# Shaping a nanobody against a LIM zinc-binding domain-containing protein

A phenylalanine on a helix is the landmark of this site, offering an aromatic ring beside a strand that carries both charged and nonpolar side chains. The target is a LIM zinc-binding domain-containing protein from Bacillales, possibly just one domain of it, and the binder is a nanobody. Every structure and outcome here is a computed prediction, untested in the laboratory.

Target sequence: MDVNKKWLSIPKEFRSQLRKNVFCTKCKDAVTIESFTIEDHQFGIVLHGKCQQCGHEVARVVEAE

Starting nanobody: EVQLVESGGGLVQPGGSLRLSCAASGRTISTYSMAWYRQAPGKGRELVAGIDIKGGAIYADSVKGRFTISRDNAKNTLYLQMNSLRPEDTAVYYCVARESYGESIIISARARGAYWGQGTLVTVSS

Folding the sequences together gives this model.
Amino acid sequence: MDVNKKWLSIPKEFRSQLRKNVFCTKCKDAVTIESFTIEDHQFGIVLHGKCQQCGHEVARVVEAE
Amino acid sequence: EVQLVESGGGLVQPGGSLRLSCAASGRTISTYSMAWYRQAPGKGRELVAGIDIKGGAIYADSVKGRFTISRDNAKNTLYLQMNSLRPEDTAVYYCVARESYGESIIISARARGAYWGQGTLVTVSS
Repeated sequence: MDVNKKWLSIPKEFRSQLRKNVFCTKCKDAVTIESFTIEDHQFGIVLHGKCQQCGHEVARVVEAE
Repeated sequence: EVQLVESGGGLVQPGGSLRLSCAASGRTISTYSMAWYRQAPGKGRELVAGIDIKGGAIYADSVKGRFTISRDNAKNTLYLQMNSLRPEDTAVYYCVARESYGESIIISARARGAYWGQGTLVTVSS
């Protein structure tokens, strides 16, 4: 399945929270991920992008089978 | 192998509170993504809340602001604090765990690699 389709198959209510609940090691807190790409993962997908607050690279792994 | 045992369910009036516990054994939960699911009579199982190994949490809209998922790695236990309970919260609540890939969060759990408890019944009725 296309990774974009995997992402969009996740209900919108969870997609919103997943984007806003990404750990940033520089900010040491949950942040919003920006400018992200979606990559395939064995049990789901990974969002790769940047911390909205400081620009540090962040990732969110989502288990969605 | 991880074994999960839920407790804390019961009969409660609308507006009441309950705290569910999910005691894990066999492995420490510190590296596990965990979640609560529930299944109401005649319905499929639905995700209630999920938590990653860093404490990041997500909630279904139907419980957001009323329920809080938390974990205590020292006690090897997952919790669900349920406040302002409503009759529609009546369900069997299940604890789910899967070894985390990075800081993963469970949105959907398949049988392979996921461990499920047997469930605890919550009944909200006047």

Numbering runs sequentially along each chain and follows no antibody scheme. At the start, the binder's CDR2 loop and nearby framework cover target F14 and Q17, while its CDR3 loop pairs backbone to backbone with target V61 and E63. All swaps are in the binder, and each variant is built on and compared with the current lead, the best design so far.

## 1. D52I/R98H

What happens when isoleucine and histidine replace two charged residues?

Result: The variant is predicted to bind far worse. In the lead, binder D52 forms a salt bridge with target R60, and binder R98 with target E63. The variant has no reliable pose. Lost charge pairing may be responsible, but the effects of the two swaps cannot be separated.

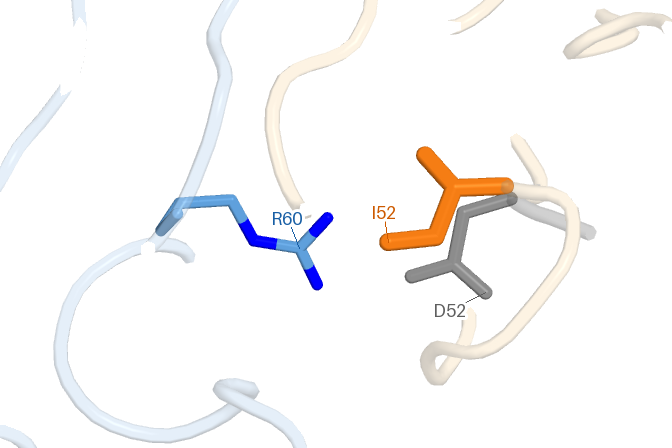
D52I near target R60, with the variant laid onto the earlier pose, the old side chain gray, the new one orange and the target blue. Here and below, any dashes link polar atoms that lie close in one sampled model; the text goes by what most predictions agree on, which may be fewer bonds.

## 2. I58A

How does alanine compare with isoleucine at this CDR2 position?

Result: Predicted binding is greatly reduced. Binder I58 rests against target F14 and Q17, and the alanine variant cannot be placed with confidence. A methyl group is probably too small to cover this face of the helix.

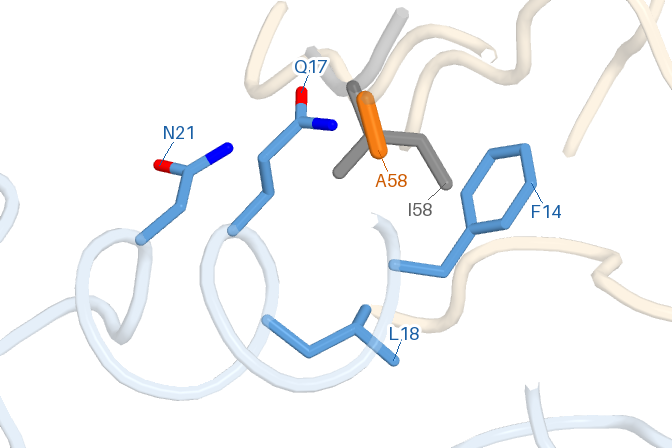
I58A beside target F14, Q17, L18 and N21.

## 3. Y101V/I107K

What do a valine and a lysine do in CDR3?

Result: This pair ranks far worse. In the lead, binder Y101 lies against target H41, and binder I107 sits among target I10, F14, L18 and V62. Burying a lysine charge in that nonpolar cluster would plausibly be costly, though the new pose is uncertain and neither swap is tested alone.

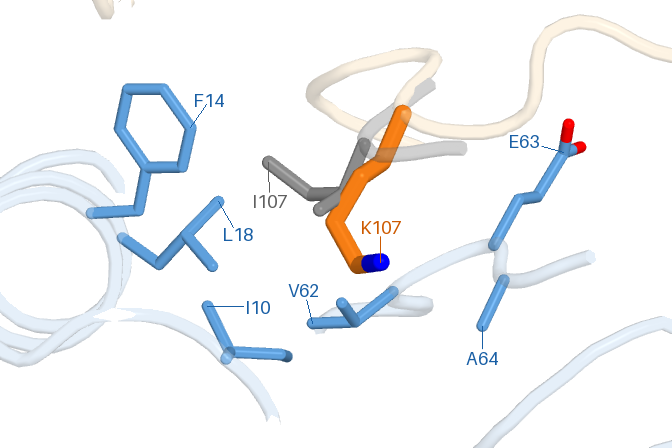
I107K among target I10, F14, L18 and V62.

## 4. E103Y

What follows when a CDR3 glutamate becomes aromatic?

Result: Predicted binding is essentially unchanged, and the lead stays. Tyrosine keeps the backbone hydrogen bond to target R60 and adds packing on target F23, while binder Y101 reaches target V61. The added contacts bring no clear benefit.

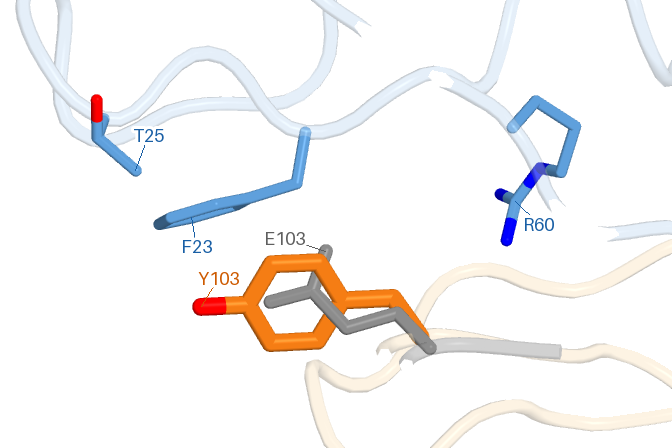
E103Y near target F23, T25 and R60.

## 5. S33R/S108T

How does the binder respond when two serines grow?

Result: It is predicted to bind worse. Binder S33, in CDR1, only grazes target E63, while binder S108 pairs with that residue's backbone and touches target A64. Either larger side chain might crowd this region, but without a dependable pose the cause stays open.

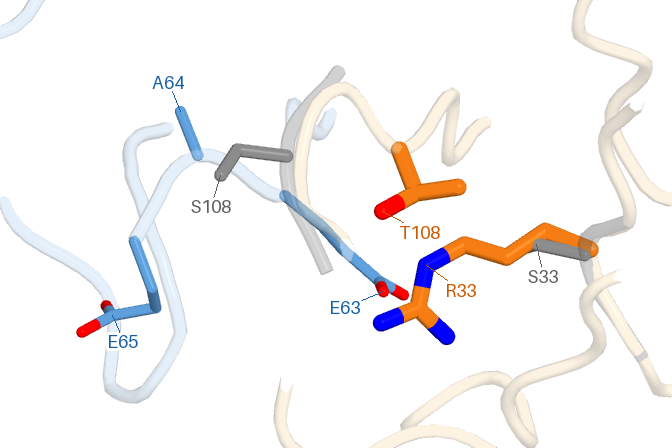
S33R/S108T laid onto the earlier pose, near target E63, A64 and E65.

## 6. S33Q/I107L

What about glutamine at 33 together with leucine at 107?

Result: The variant ranks worse. Leucine is as nonpolar as isoleucine but branches differently, which could alter the fit against target F14 and V62. Glutamine adds bulk near target E63. No trustworthy pose emerges, and either swap could be responsible.

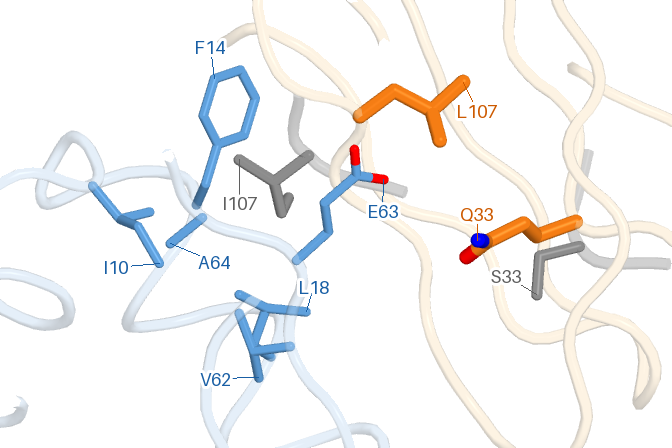
S33Q/I107L with target I10, F14, L18, V62 and E63.

## 7. I58N/E103Q

What is the effect of placing amides in CDR2 and CDR3?

Result: Predicted binding is sharply reduced. The variant's placement is uncertain, but asparagine puts a polar group where binder I58 covers target F14. That reading agrees with I58A, although this pair cannot reveal what E103Q contributes.

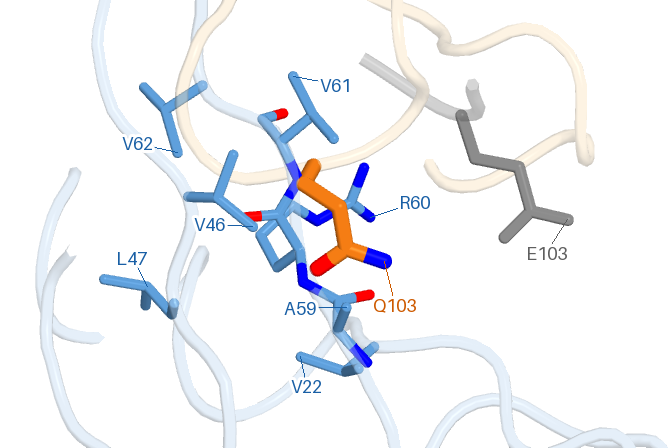
E103Q laid onto the earlier pose, near target V22, A59, R60 and V61.

## 8. Y101T

Does the size of residue 101 matter?

Result: The variant ranks about the same and is not kept. Threonine gives up tyrosine's contact with target H41 and finds no steady partner. Elsewhere, binder I58 and I105 reach target L18, and binder E103 meets target F23. The ring seems dispensable, or these gains offset its loss.

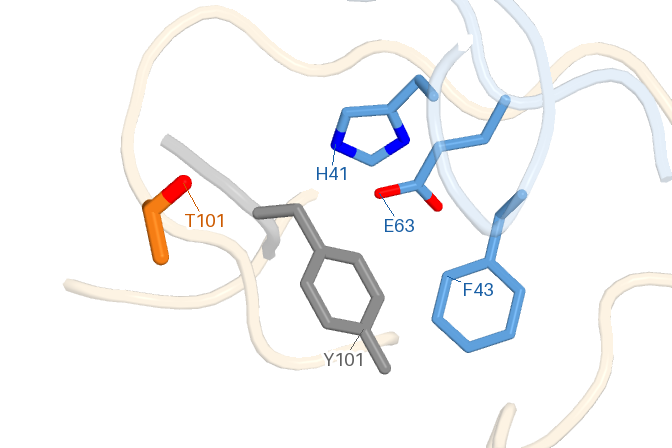
Y101T near target H41, F43 and E63.

## 9. D52P

What does proline do in place of the CDR2 aspartate?

Result: Predicted binding holds about level, so the lead stands. The salt bridge to target R60 dwindles to a glancing touch, and neighbouring contacts shift, with binder G56 replacing A57 as the hydrogen-bond partner of target N21. The bridge appears replaceable, so its loss alone may not explain variant 1.

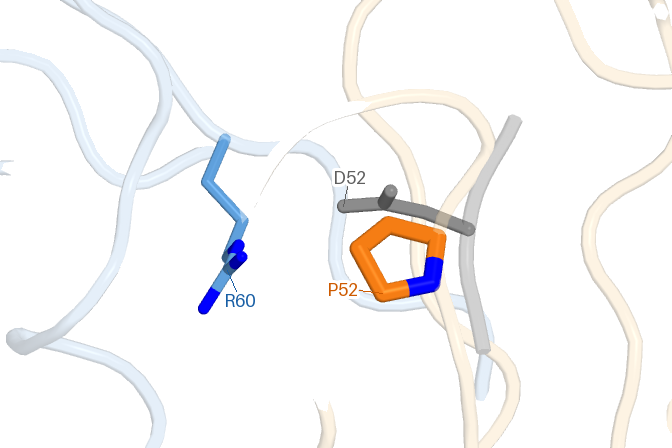
D52P beside target R60.

## 10. K54F/E103Q

How does glutamine at 103 fare alongside phenylalanine at 54?

Result: The variant is predicted to bind far better and becomes the current lead. Binder K54 hardly reaches target F23, whereas F54 packs against it. Binder E103 offers a backbone hydrogen bond to target R60, whereas Q103 lies against target V22 and F23, hydrogen-bonds to the F23 backbone and pairs with the backbone of target V61.

Ring against ring, with a neutral amide alongside, plausibly suits this nonpolar patch better than two charges do. The credit belongs to the pair.

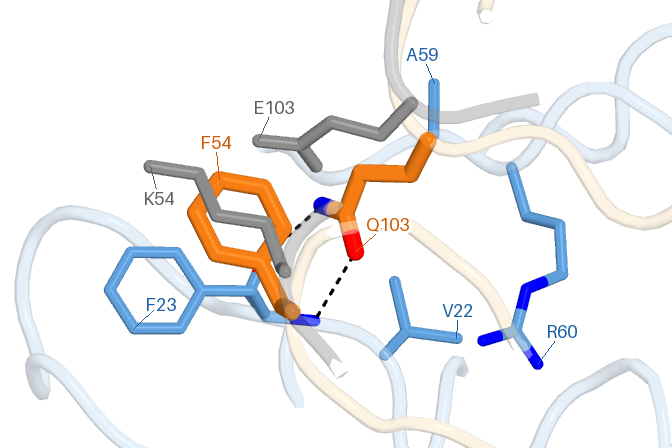
K54F/E103Q with target V22, F23, A59 and R60.

## 11. Y101R

What does a long, positive side chain do at 101?

Result: Predicted binding is improved, and Y101R joins K54F/E103Q in the current lead. Arginine trades tyrosine's packing on target H41 for light touches on target H41, Q42, V61 and E63. These hardly explain the gain. It may come from attraction to the target's acidic end, or from binder A111 newly settling against target F43 and E65.

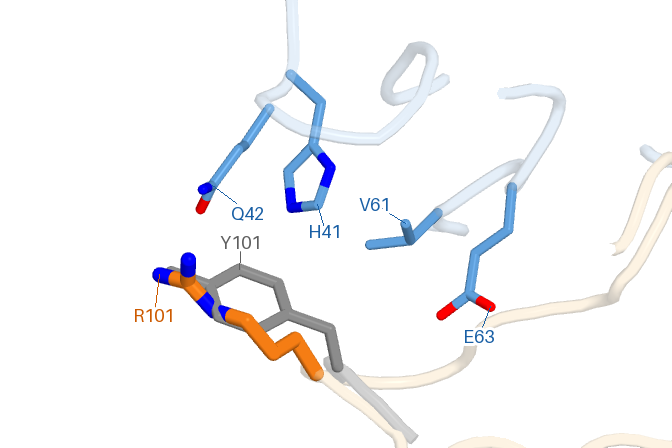
Y101R near target H41, Q42, V61 and E63.

## 12. I107V

What changes when residue 107 loses one carbon?

Result: The ranking is about the same, and isoleucine stays. Valine keeps the packing on target V62 and the backbone pairing with target E63, but touches target L18 instead of F14. Binder A111 loses its packing on target F43 and E65. A smaller branched, nonpolar residue seems tolerated.

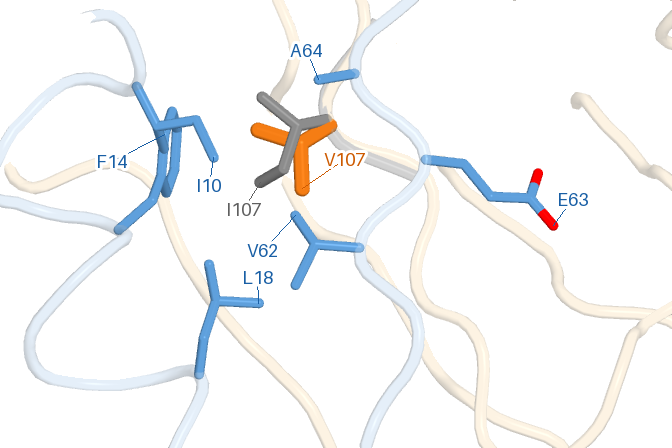
I107V among target I10, F14, L18 and V62.

## 13. G56L/A111V

How do larger nonpolar residues fare at two small positions?

Result: Together they rank worse. Binder G56 only skims target N21 and R60, while leucine spreads over target N21, V22, F23 and A30. Binder V111 touches target E63, A64 and E65 but lacks alanine's contact with F43 and backbone bond to E65.

Binder I58 also leaves target F14, and binder S108 loses its pairing with target E63. The added bulk may push the binder out of position.

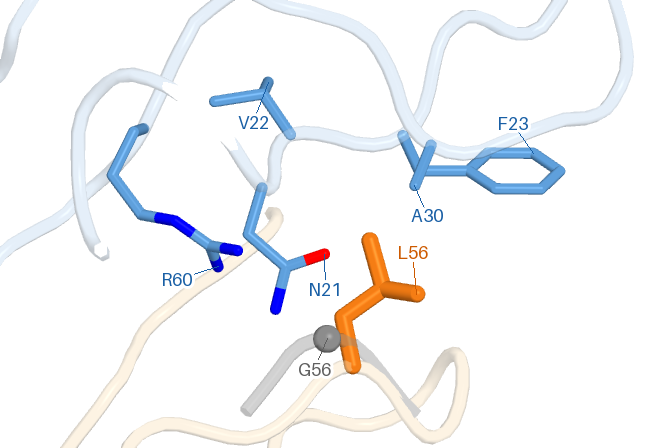
G56L against target N21, V22, F23, A30 and R60.

## 14. F54L

How does leucine compare with the ring at 54?

Result: The leucine variant is predicted to bind worse. It still meets target F23, but binder Q103 loses its packing on target V22 and its hydrogen bonds to target F23 and V61. The ring may therefore both cover F23 and help hold Q103 in place.

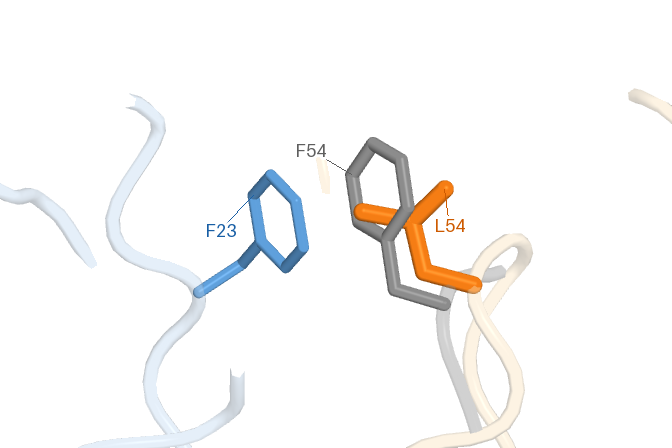
F54L beside target F23.

## 15. Q103L

What if residue 103 is purely nonpolar?

Result: Predicted binding is greatly reduced. Leucine still touches target V22 and F23 and keeps the backbone pairing with target V61, but its side chain cannot hydrogen-bond to the F23 backbone. Binder I58 and I107 also lose target F14. The amide probably helps set the position of the wider interface.

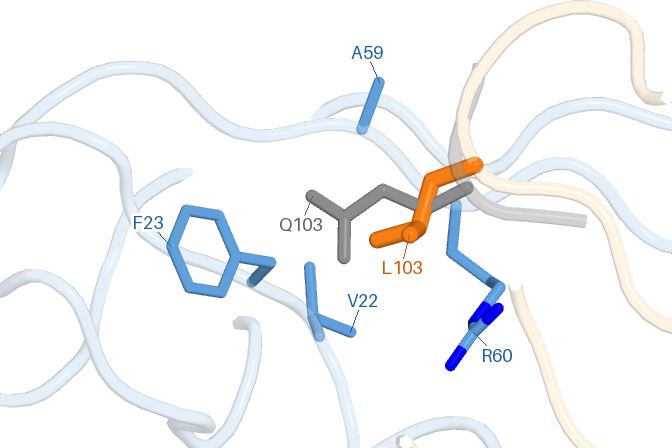
Q103L with target V22, F23, A59 and R60.

## 16. G56Q

What does a polar side chain do in place of glycine 56?

Result: This variant ranks worse and is set aside. Glutamine gains packing on target N21, but binder Q103 loses target V22, and binder A111 no longer packs against target E65. As variant 13 also suggests, the loop may need glycine's small size or backbone freedom.

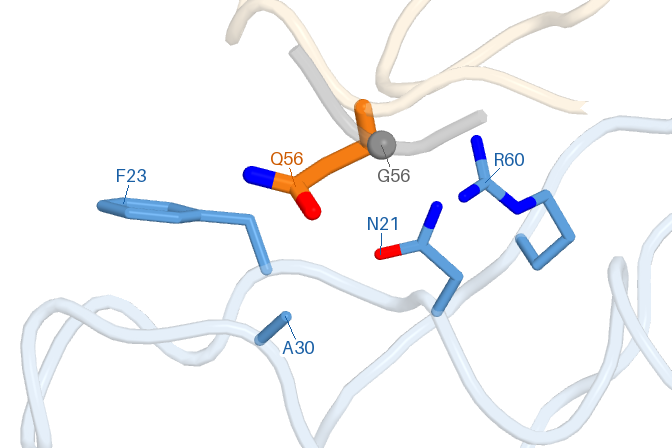
G56Q near target N21, F23, A30 and R60.

## The final design

The best design is variant 11, carrying K54F/Y101R/E103Q. It is predicted to bind far better than the starting nanobody, with moderate confidence in the modelled interface.

Final sequence: EVQLVESGGGLVQPGGSLRLSCAASGRTISTYSMAWYRQAPGKGRELVAGIDIFGGAIYADSVKGRFTISRDNAKNTLYLQMNSLRPEDTAVYYCVARESRGQSIIISARARGAYWGQGTLVTVSS

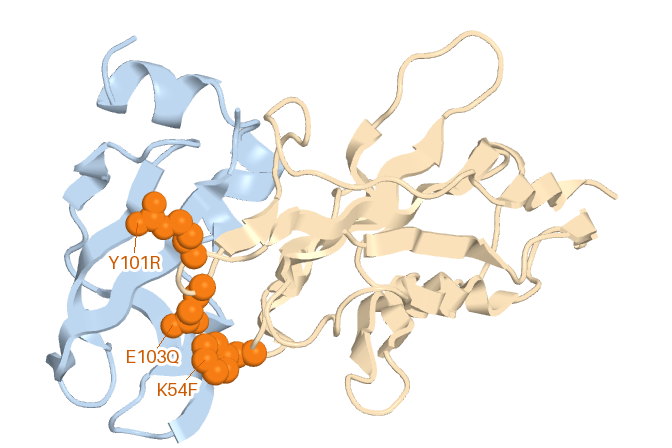
The whole final complex, with the target pale blue, the binder pale orange and the side chains changed from the start as orange spheres.

## What this target wants from a binder

The predictions favor covering two aromatic patches while CDR3 pairs with the target backbone from V61 to E65. Around target F14 and L18, they favor branched nonpolar side chains: isoleucine at binder 58, and isoleucine or valine at 107. Around target F23, they favor phenylalanine at binder 54 with glutamine at 103, whose amide reaches the target backbone. Arginine is preferred at binder 101, while the salt bridge from binder 52 appears negotiable.

The predictions argue against shrinking binder I58, replacing F54 or Q103 with leucine, or enlarging G56. Polar or charged residues at binder 58 and 107, and larger ones at 33, 108 and 111, also look risky, as does replacing R98, though that evidence comes only from paired swaps. Extra local packing is a poor trade when it loosens the modelled hold on either target phenylalanine.